Mutating a minibinder against an HTH arsR-type protein

The target is an HTH arsR-type domain-containing protein from Alphaproteobacteria.

Target sequence: MNASAAAKVFAELGNETRLAVLLLLIRSGKEGLSIADIQSHLEIPLSTLSFHIQALAGADLIERERHGRMVMCRPNFDVLNEAVTYLKRECCVGVPARRRQAAE

Starting binder sequence: GEEAFREAFRPHLEEGKKYGMSPEAVLDMMIAVESIKAEQALAAEGIEPTRENVLAKLEEMSPDYGEFMEEHEEELLEEARAYLAQ

Here is the predicted structure of the unmutated complex.
């Protein structure tokens, strides 16, 4: 995962509604939930929900699949783990010393 | 039928343009709206909205929509893309 992808993930997670959608899907496990199921749990306007689902999918935080008359959403745990790892790998690696030119 | 489907799709395209949605998101939204309508119809009949019951109700309310969407998905997405780009 590069810096641009990580930045997008964390930017999309910085919204309370999108976070609630993602947490609901995480709790559902690998079966996921239909968009209709998500709407019934959160009770927000469907157009608002659909916009947030689009944003999450755009950051690869969720996957969407159409199955005829239903759209299933599932969390992408690999992306979630990579984003957290991206931050944690910087723990204690140090900052390069700033070099001043020596007076001659 | 096809005409009925396209007539039902148009309001979702209009709403999706307002929100800056992708063609895929608009189609997904329409599918979710139809599912919610089916669930509401089942509730009015006192029937539990299991996945099986919802799918059967959807086929009753709008015969052949599922088959039409599967056969014409790419065409529908291209039409949505053109509309949303206006």
């Amino acid at each position: 995962m590069n810096a641009s992808a990580a930045a997008k993930v964390f930017a999309e997670l910085g919204n309370e509604t999108r976070l609630a959608v993602l947490l609901l899907l995480i709790r559902s496990g690998k079966e996921g939930l239909s968009i209709a199921d998500i709407q019934s749990h959160l009770e927000i306007p469907l157009s608002t929900l659909s916009f947030h689902i689009q944003a999450l999918a755009g950051a690869d935080l969720i996957e969407r699949e159409r199955h005829g008359r239903m759209v299933m959403c599932r969390p992408n745990f690999d992306v979630l783990n990579e984003a957290v790892t991206y931050l944690k790998r910087e723990c204690c690696v140090g900052v390069p010393a700033r070099r001043r030119q020596a007076a001659e | 039928g096809e005409e009925a489907f396209r007539e039902a799709f148009r309001p979702h395209l209009e709403e999706g343009k307002k929100y800056g949605m992708s063609p895929e998101a608009v189609l997904d939204m329409m599918i979710a709206v139809e599912s919610i309508k089916a669930e509401q119809a089942l509730a009015a009949e006192g029937i539990e909205p299991t996945r099986e019951n919802v799918l059967a109700k959807l086929e009753e309310m709008s015969p052949d929509y599922g088959e039409f969407m599967e056969e014409h998905e790419e065409e529908l997405l291209e039409e949505a893309r053109a509309y949303l780009a206006q």

None of the structures or effects below has been tested experimentally; all are computed predictions.

1. Is the M29Q/A32R/L58A/E73D variant predicted to bind less or more avidly than the starting design? Prediction: Much less avidly. At the start, binder M29 and A32 lie against a patch formed by target I35, L46, S47 and S50, while binder L58 and E73 hold target R69 and R66, respectively. The variant cannot be placed reliably. Glutamine and a bulky arginine probably suit that partly hydrophobic patch poorly, though no mutation is isolated. The starting design remains the current lead.

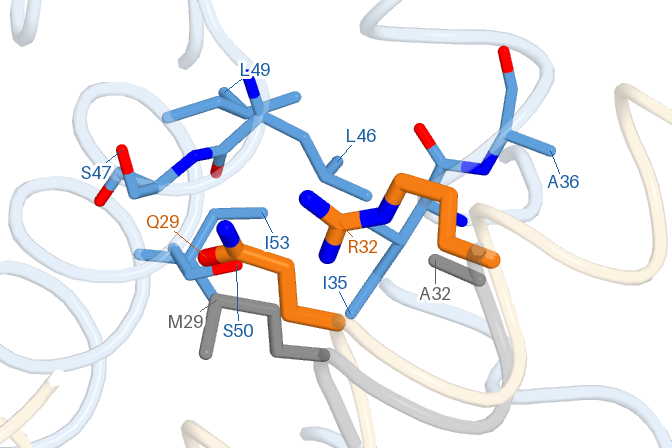
Binder A32R and M29Q overlaid on the earlier pose near target I35, L46 and S50, with old side chains gray, new ones orange and target residues blue. In every panel, a dashed line is a polar contact in that particular model; the text counts only contacts that most of the models share.

2. Does Y19G/L27F/E73D strengthen or weaken the modelled complex? Prediction: Weakens it greatly. In the current lead, binder Y19 hydrogen-bonds to target S47 and rests on target F51, and binder L27 and E73 both meet target R66. No dependable pose emerges for the variant. Glycine removes both ring and hydroxyl and may loosen the first helix, but the other mutations could contribute.

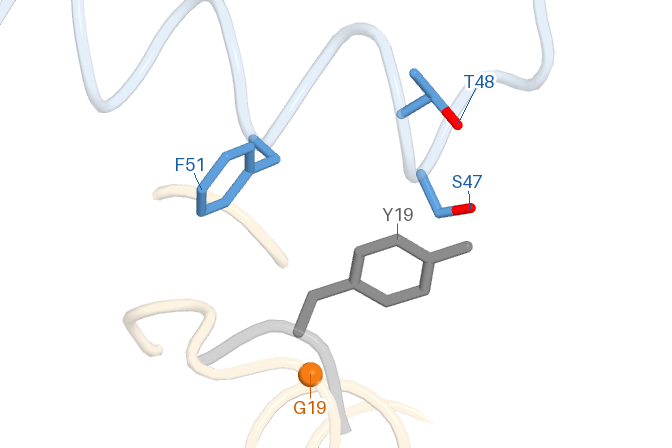
Binder Y19G overlaid on the earlier pose beside target S47, T48 and F51.

3. What would you expect V54M/L58A/E73Q to do to binding strength, if anything? Prediction: Probably weaken it sharply. Binder residue 54 loses its contact with target M70, and neutral Q73 gives up the salt bridge to target R66. Binder A58 still holds target R69, and binder E59 gains a salt bridge to it, apparently too little to compensate.

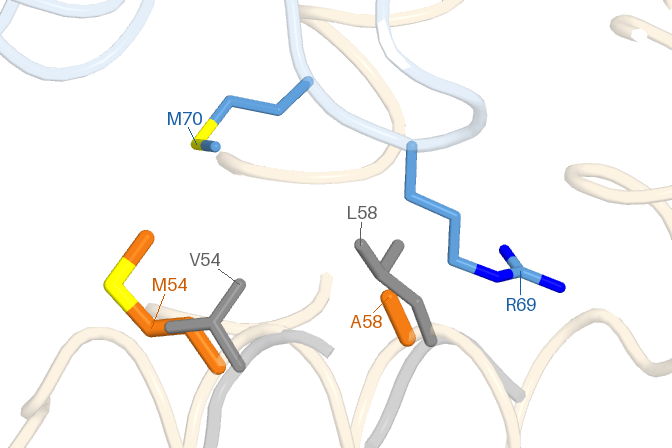
Binder L58A and V54M beside target R69 and M70.

4. Predict the direction in which R51D shifts affinity. Prediction: Downward; affinity likely drops steeply. Binder R51 leans on target M70, which the short aspartate hardly reaches. Hydrogen bonds from binder Y19 to target S47 and binder S62 to target R69 also disappear. Arginine's long aliphatic stem may be what suits the methionine.

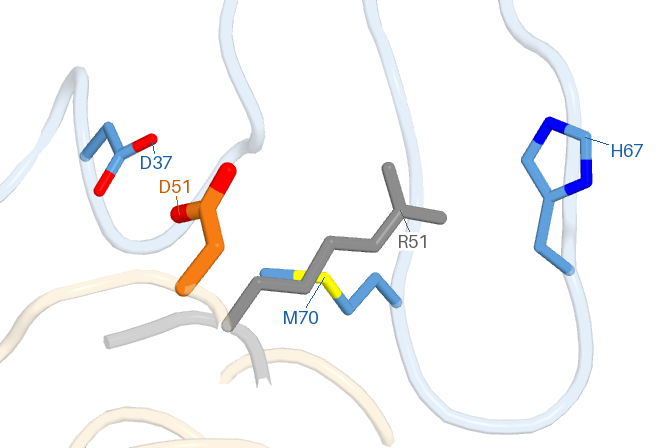
Binder R51D with target D37, H67 and M70.

5. Is I31L/S35D/L58V/G66T expected to make a better or a worse binder? Prediction: A far worse binder. All four binder positions lie near target R69: I31 and L58 rest against it, S35 hydrogen-bonds to its backbone, and G66 grazes it. The mutations may spoil the fit around this target loop, but the variant's placement is too uncertain to show how.

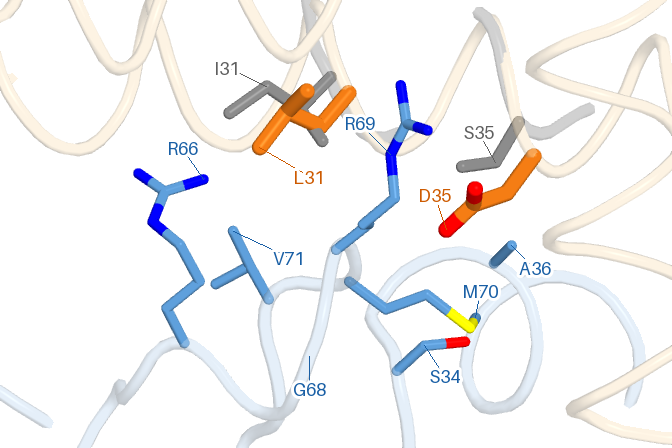
Binder I31L and S35D near target R66, R69, M70 and V71.

6. Does the I31Y variant show enhanced predicted affinity over the current lead? Prediction: No, greatly diminished. Binder I31, in the second helix, touches target R66, R69, M70 and V71; tyrosine keeps all but M70. Farther away, binder E15 and Y19 lose their hydrogen bonds to target S47, suggesting that the larger ring shifts how this particular design sits.

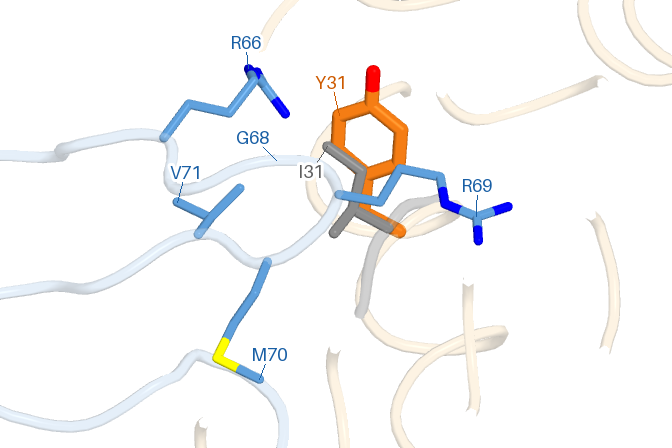
Binder I31Y among target R66, R69, M70 and V71.

7. Should the I36L/E59R/E70I/L77I variant be expected to bind less or more avidly than the current lead? Prediction: Far less avidly. Binder I36 sits against target A36 and Q39, whereas the other three positions make little or no contact. The variant has no trustworthy pose. Altered branching at 36, or a positive charge at 59 near target R69, might be responsible.

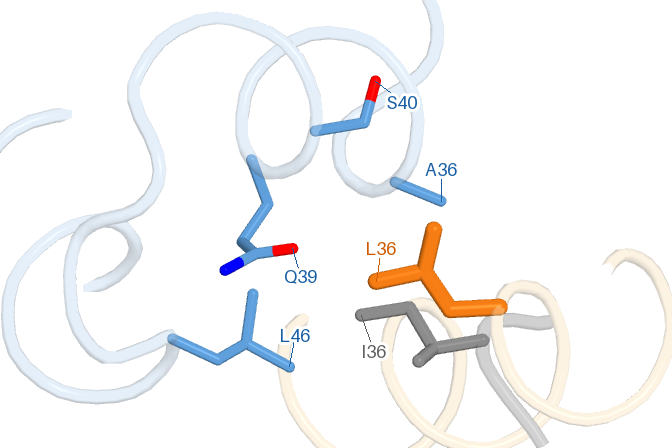
Binder I36L overlaid on the earlier pose near target A36, Q39, S40 and L46.

8. Does M21S/D28E/A38T strengthen or weaken the computed complex? Prediction: Weakens it severely. Binder M21 contacts target S50, and binder D28 forms salt bridges with target R64 and R66; binder A38 has no stable partner. The new contacts are uncertain. Serine offers less packing surface, and glutamate keeps the charge but may position it poorly for the two arginines.

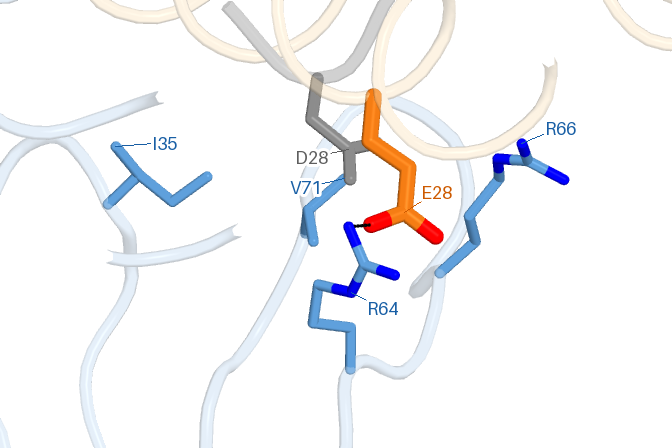
Binder D28E with target I35, R64, R66 and V71.

9. What would you expect L55E to do to the strength of binding? Prediction: Probably weaken it. Binder residue 55 moves from target M70 to target R69. Although binder E59 gains a salt bridge to that arginine, the backbones of binder L58 and S62 release it, and binder Y19 loses its hydrogen bond to target S47. In this setting, the exchange appears unfavorable.

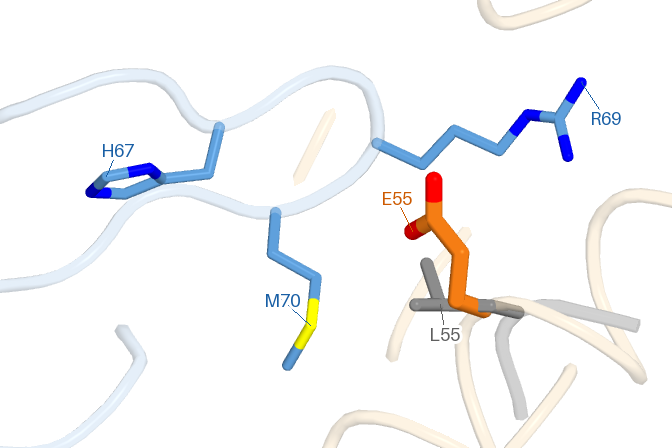
Binder L55E beside target H67, R69 and M70.

10. Predict which way L58Q shifts affinity for the target. Prediction: Downward; affinity likely drops. Binder L58 lies against target R69 and hydrogen-bonds to it through its own backbone. Glutamine instead bonds to the arginine's backbone, while binder S62 and Y19 lose their hydrogen bonds to the target. Leucine's nonpolar surface may seat the arginine better.

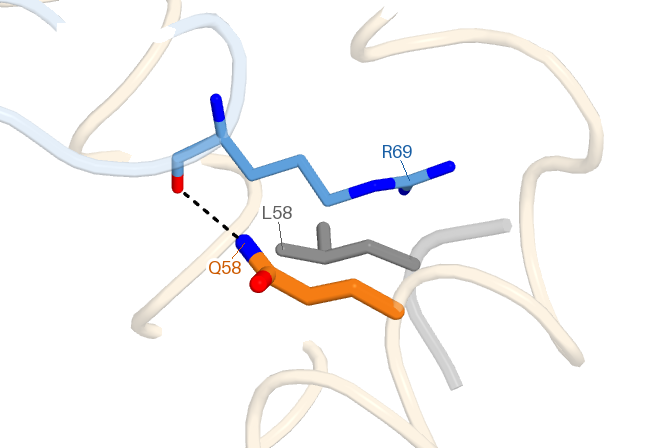
Binder L58Q next to target R69.

11. Would you predict that G20N/E24I/D28L/E59D makes a better or a worse binder? Prediction: A much worse binder. The backbones of binder G20 and E24 bond to target Q54 and R66, respectively, and binder E59 only brushes target R69. No reliable arrangement is found for the variant. Leucine cannot replace the salt bridges from binder D28 to target R64 and R66, a plausible cause among four simultaneous changes.

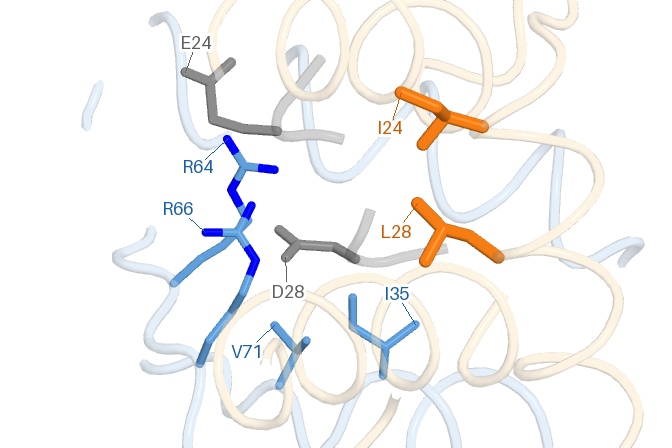
Binder D28L and E24I overlaid on the earlier pose near target R64, R66 and V71.

12. Does the S22D variant show enhanced computed affinity over the current lead? Prediction: No, strongly diminished. Binder S22, in the loop before the second helix, hydrogen-bonds to target Q54 through both backbone and side chain. This mutation alone leaves the complex without a convincing pose, suggesting that the site favors a neutral hydroxyl over a carboxylate, which cannot donate a hydrogen bond.

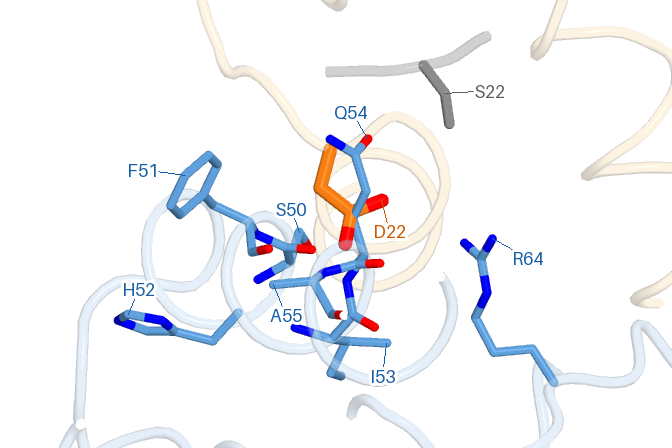
Binder S22D overlaid on the earlier pose near target S50, Q54 and R64.

13. Is the E39L variant predicted to bind less or more avidly than the current lead? Prediction: Much less avidly. Binder E39 sits near the like charge of target D37. Leucine removes that repulsion and touches target A36, yet binder E15 and Y19 lose their distant hydrogen bonds to target S47. The local contacts do not explain the result.

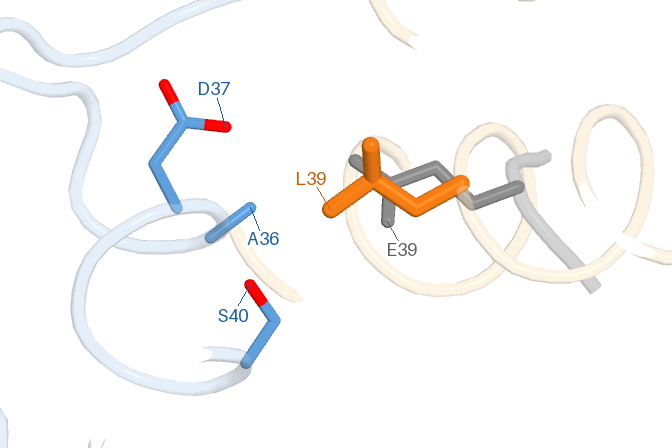
Binder E39L with target A36, D37 and S40.

14. Does E15Q/L55T/E59N/L77H strengthen or weaken the modelled complex? Prediction: Weakens it greatly. Binder E15 hydrogen-bonds to target S47 and binder L55 covers target M70, while positions 59 and 77 are peripheral. A neutral amide and a smaller threonine may serve those contacts less well, but without a credible pose the cause stays open.

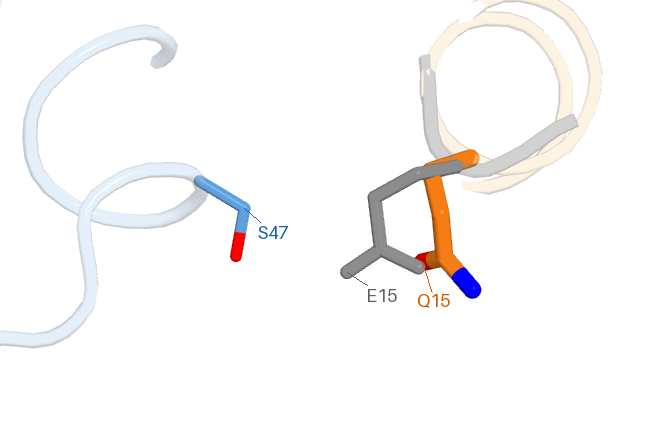
Binder E15Q overlaid on the earlier pose beside target S47.

15. What would you expect M21L/L55E/G66D to do to binding strength, if anything? Prediction: Probably strengthen it. Binder L21 keeps methionine's contact with target S50 and adds target F51, a natural hydrophobic partner. Binder D66 and E59 gain salt bridges to target R69, while binder E55 largely leaves target M70. Since L55E alone was unfavorable, the other two mutations probably supply the gain, in unknown shares. All three are carried forward in the current lead.

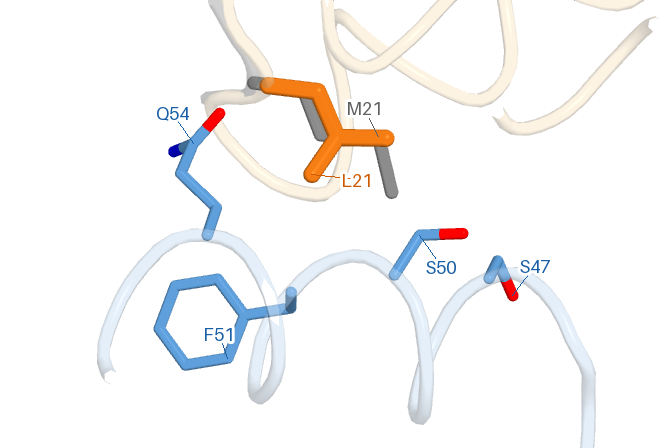
Binder M21L with target S47, S50, F51 and Q54.

16. Predict the direction in which S22T/I31Y/V33A/E39R shifts affinity. Prediction: Upward; affinity likely rises. Binder R39 turns repulsion from target D37 into a salt bridge, rests on target A36 and hydrogen-bonds to target S40. Binder T22 retains a hydroxyl and the bonds to target Q54. Binder A33 draws back from target L46, and binder Y31 again lacks the contact with target M70. The charge reversal is an attractive explanation, though it is not tested alone. This variant becomes the current lead.

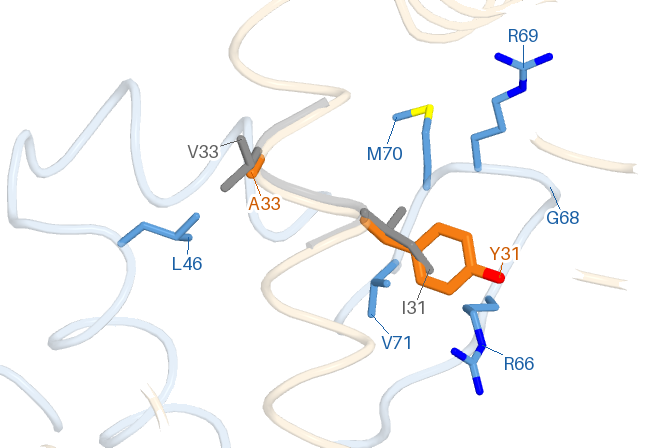
Binder I31Y and V33A near target L46, R66, R69 and V71.

17. Is L21F/R51P/E59F expected to yield a better or a worse binder? Prediction: A far worse binder. Binder F21 touches target S50 and F51, as leucine does. However, binder P51 scarcely reaches target M70, and binder F59 trades a salt bridge with target R69 for simple packing. Proline may also disturb the third helix; the individual effects cannot be separated.

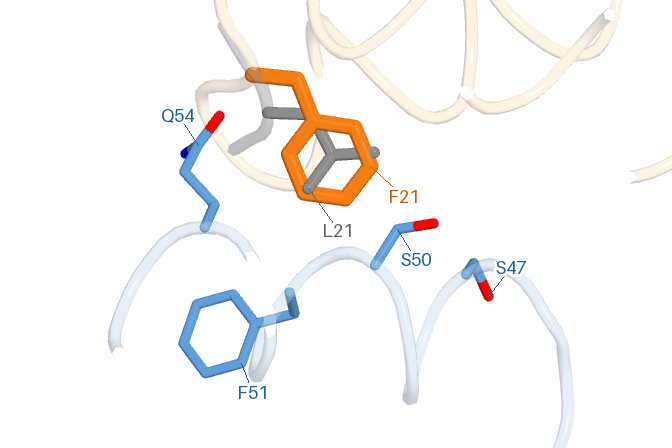
Binder L21F with target S47, S50, F51 and Q54.

18. Does the Y31A variant show enhanced predicted affinity over the current lead? Prediction: Yes, enhanced. Binder Y31 touches target R66, R69 and V71, whereas alanine touches only R69. Yet binder S35 regains its hydrogen bond to that arginine's backbone, lost in step 16, and binder E34 now lies against the same residue. Removing the ring probably lets the target loop settle against the second helix. Y31A joins the current lead.

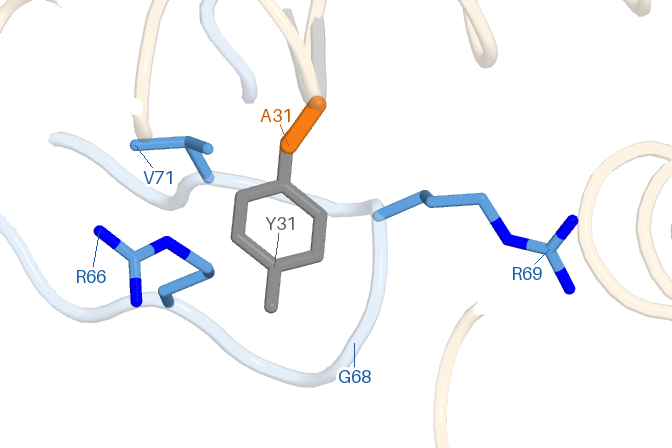
Binder Y31A beside target R66, G68, R69 and V71.

19. Is the G20F/E34L/E55L/L58I variant predicted to bind less or more avidly than the current lead? Prediction: Far less avidly. Binder F20 keeps the backbone bond to target Q54, and binder L55 recovers target M70. But target R69 loses its contact with binder residue 34 and its hydrogen bonds to the binder backbone at 58 and 62. Binder Y19 and R39 also lose hydrogen bonds. The added hydrophobic surface apparently cannot replace these interactions.

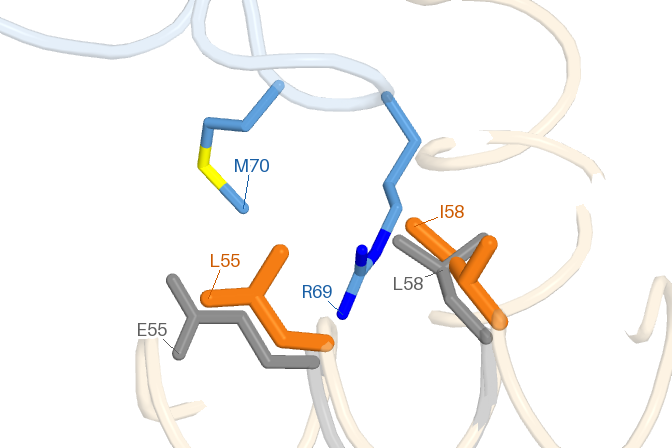
Binder L58I and E55L beside target R69 and M70.

The best design overall comes from step 18. It carries M21L/S22T/I31A/V33A/E39R/L55E/G66D relative to the start and is predicted to bind far better, with a confidently modelled interface.

Final binder sequence: GEEAFREAFRPHLEEGKKYGLTPEAVLDMMAAAESIKARQALAAEGIEPTRENVEAKLEEMSPDYDEFMEEHEEELLEEARAYLAQ

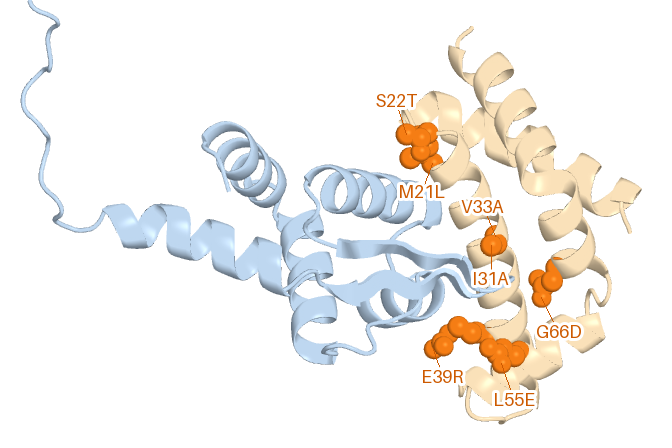
The final complex, with the target pale blue, the binder pale orange and side chains that differ from the start as orange spheres.

The predictions favor a binder that meets the target's arginines with acidic side chains: binder D28 for target R64 and R66, binder E73 for target R66, and binder D66 for target R69. Target R69 is further held by packing from binder E34, L58 and Y65, and by hydrogen bonds with binder S35 and the backbone at 58 and 62. At binder position 31, alanine is favored over tyrosine. Opposite target D37, the best design has arginine at 39, although this choice, like D66 and L21, succeeds as part of a group.

Along the target helix bearing S47, the favored pattern is hydrogen bonding from binder E15 and Y19 to target S47, a small hydroxyl side chain at binder 22 for target Q54, and hydrophobic packing from binder L21 and M29. Nonpolar binder A32 and I36 extend that surface over target I35, A36 and L46. Loss of the hydrogen bond from binder Y19 recurs among the poorer variants.

The predictions argue against aspartate at binder 22 or 51, leucine at 39 and glutamine at 58, each unfavorable alone, and more tentatively against disturbing binder Y19, D28, M29 or A32. Context matters too: L55E and I31Y each lower predicted affinity alone, yet each appears in a combination that raises it.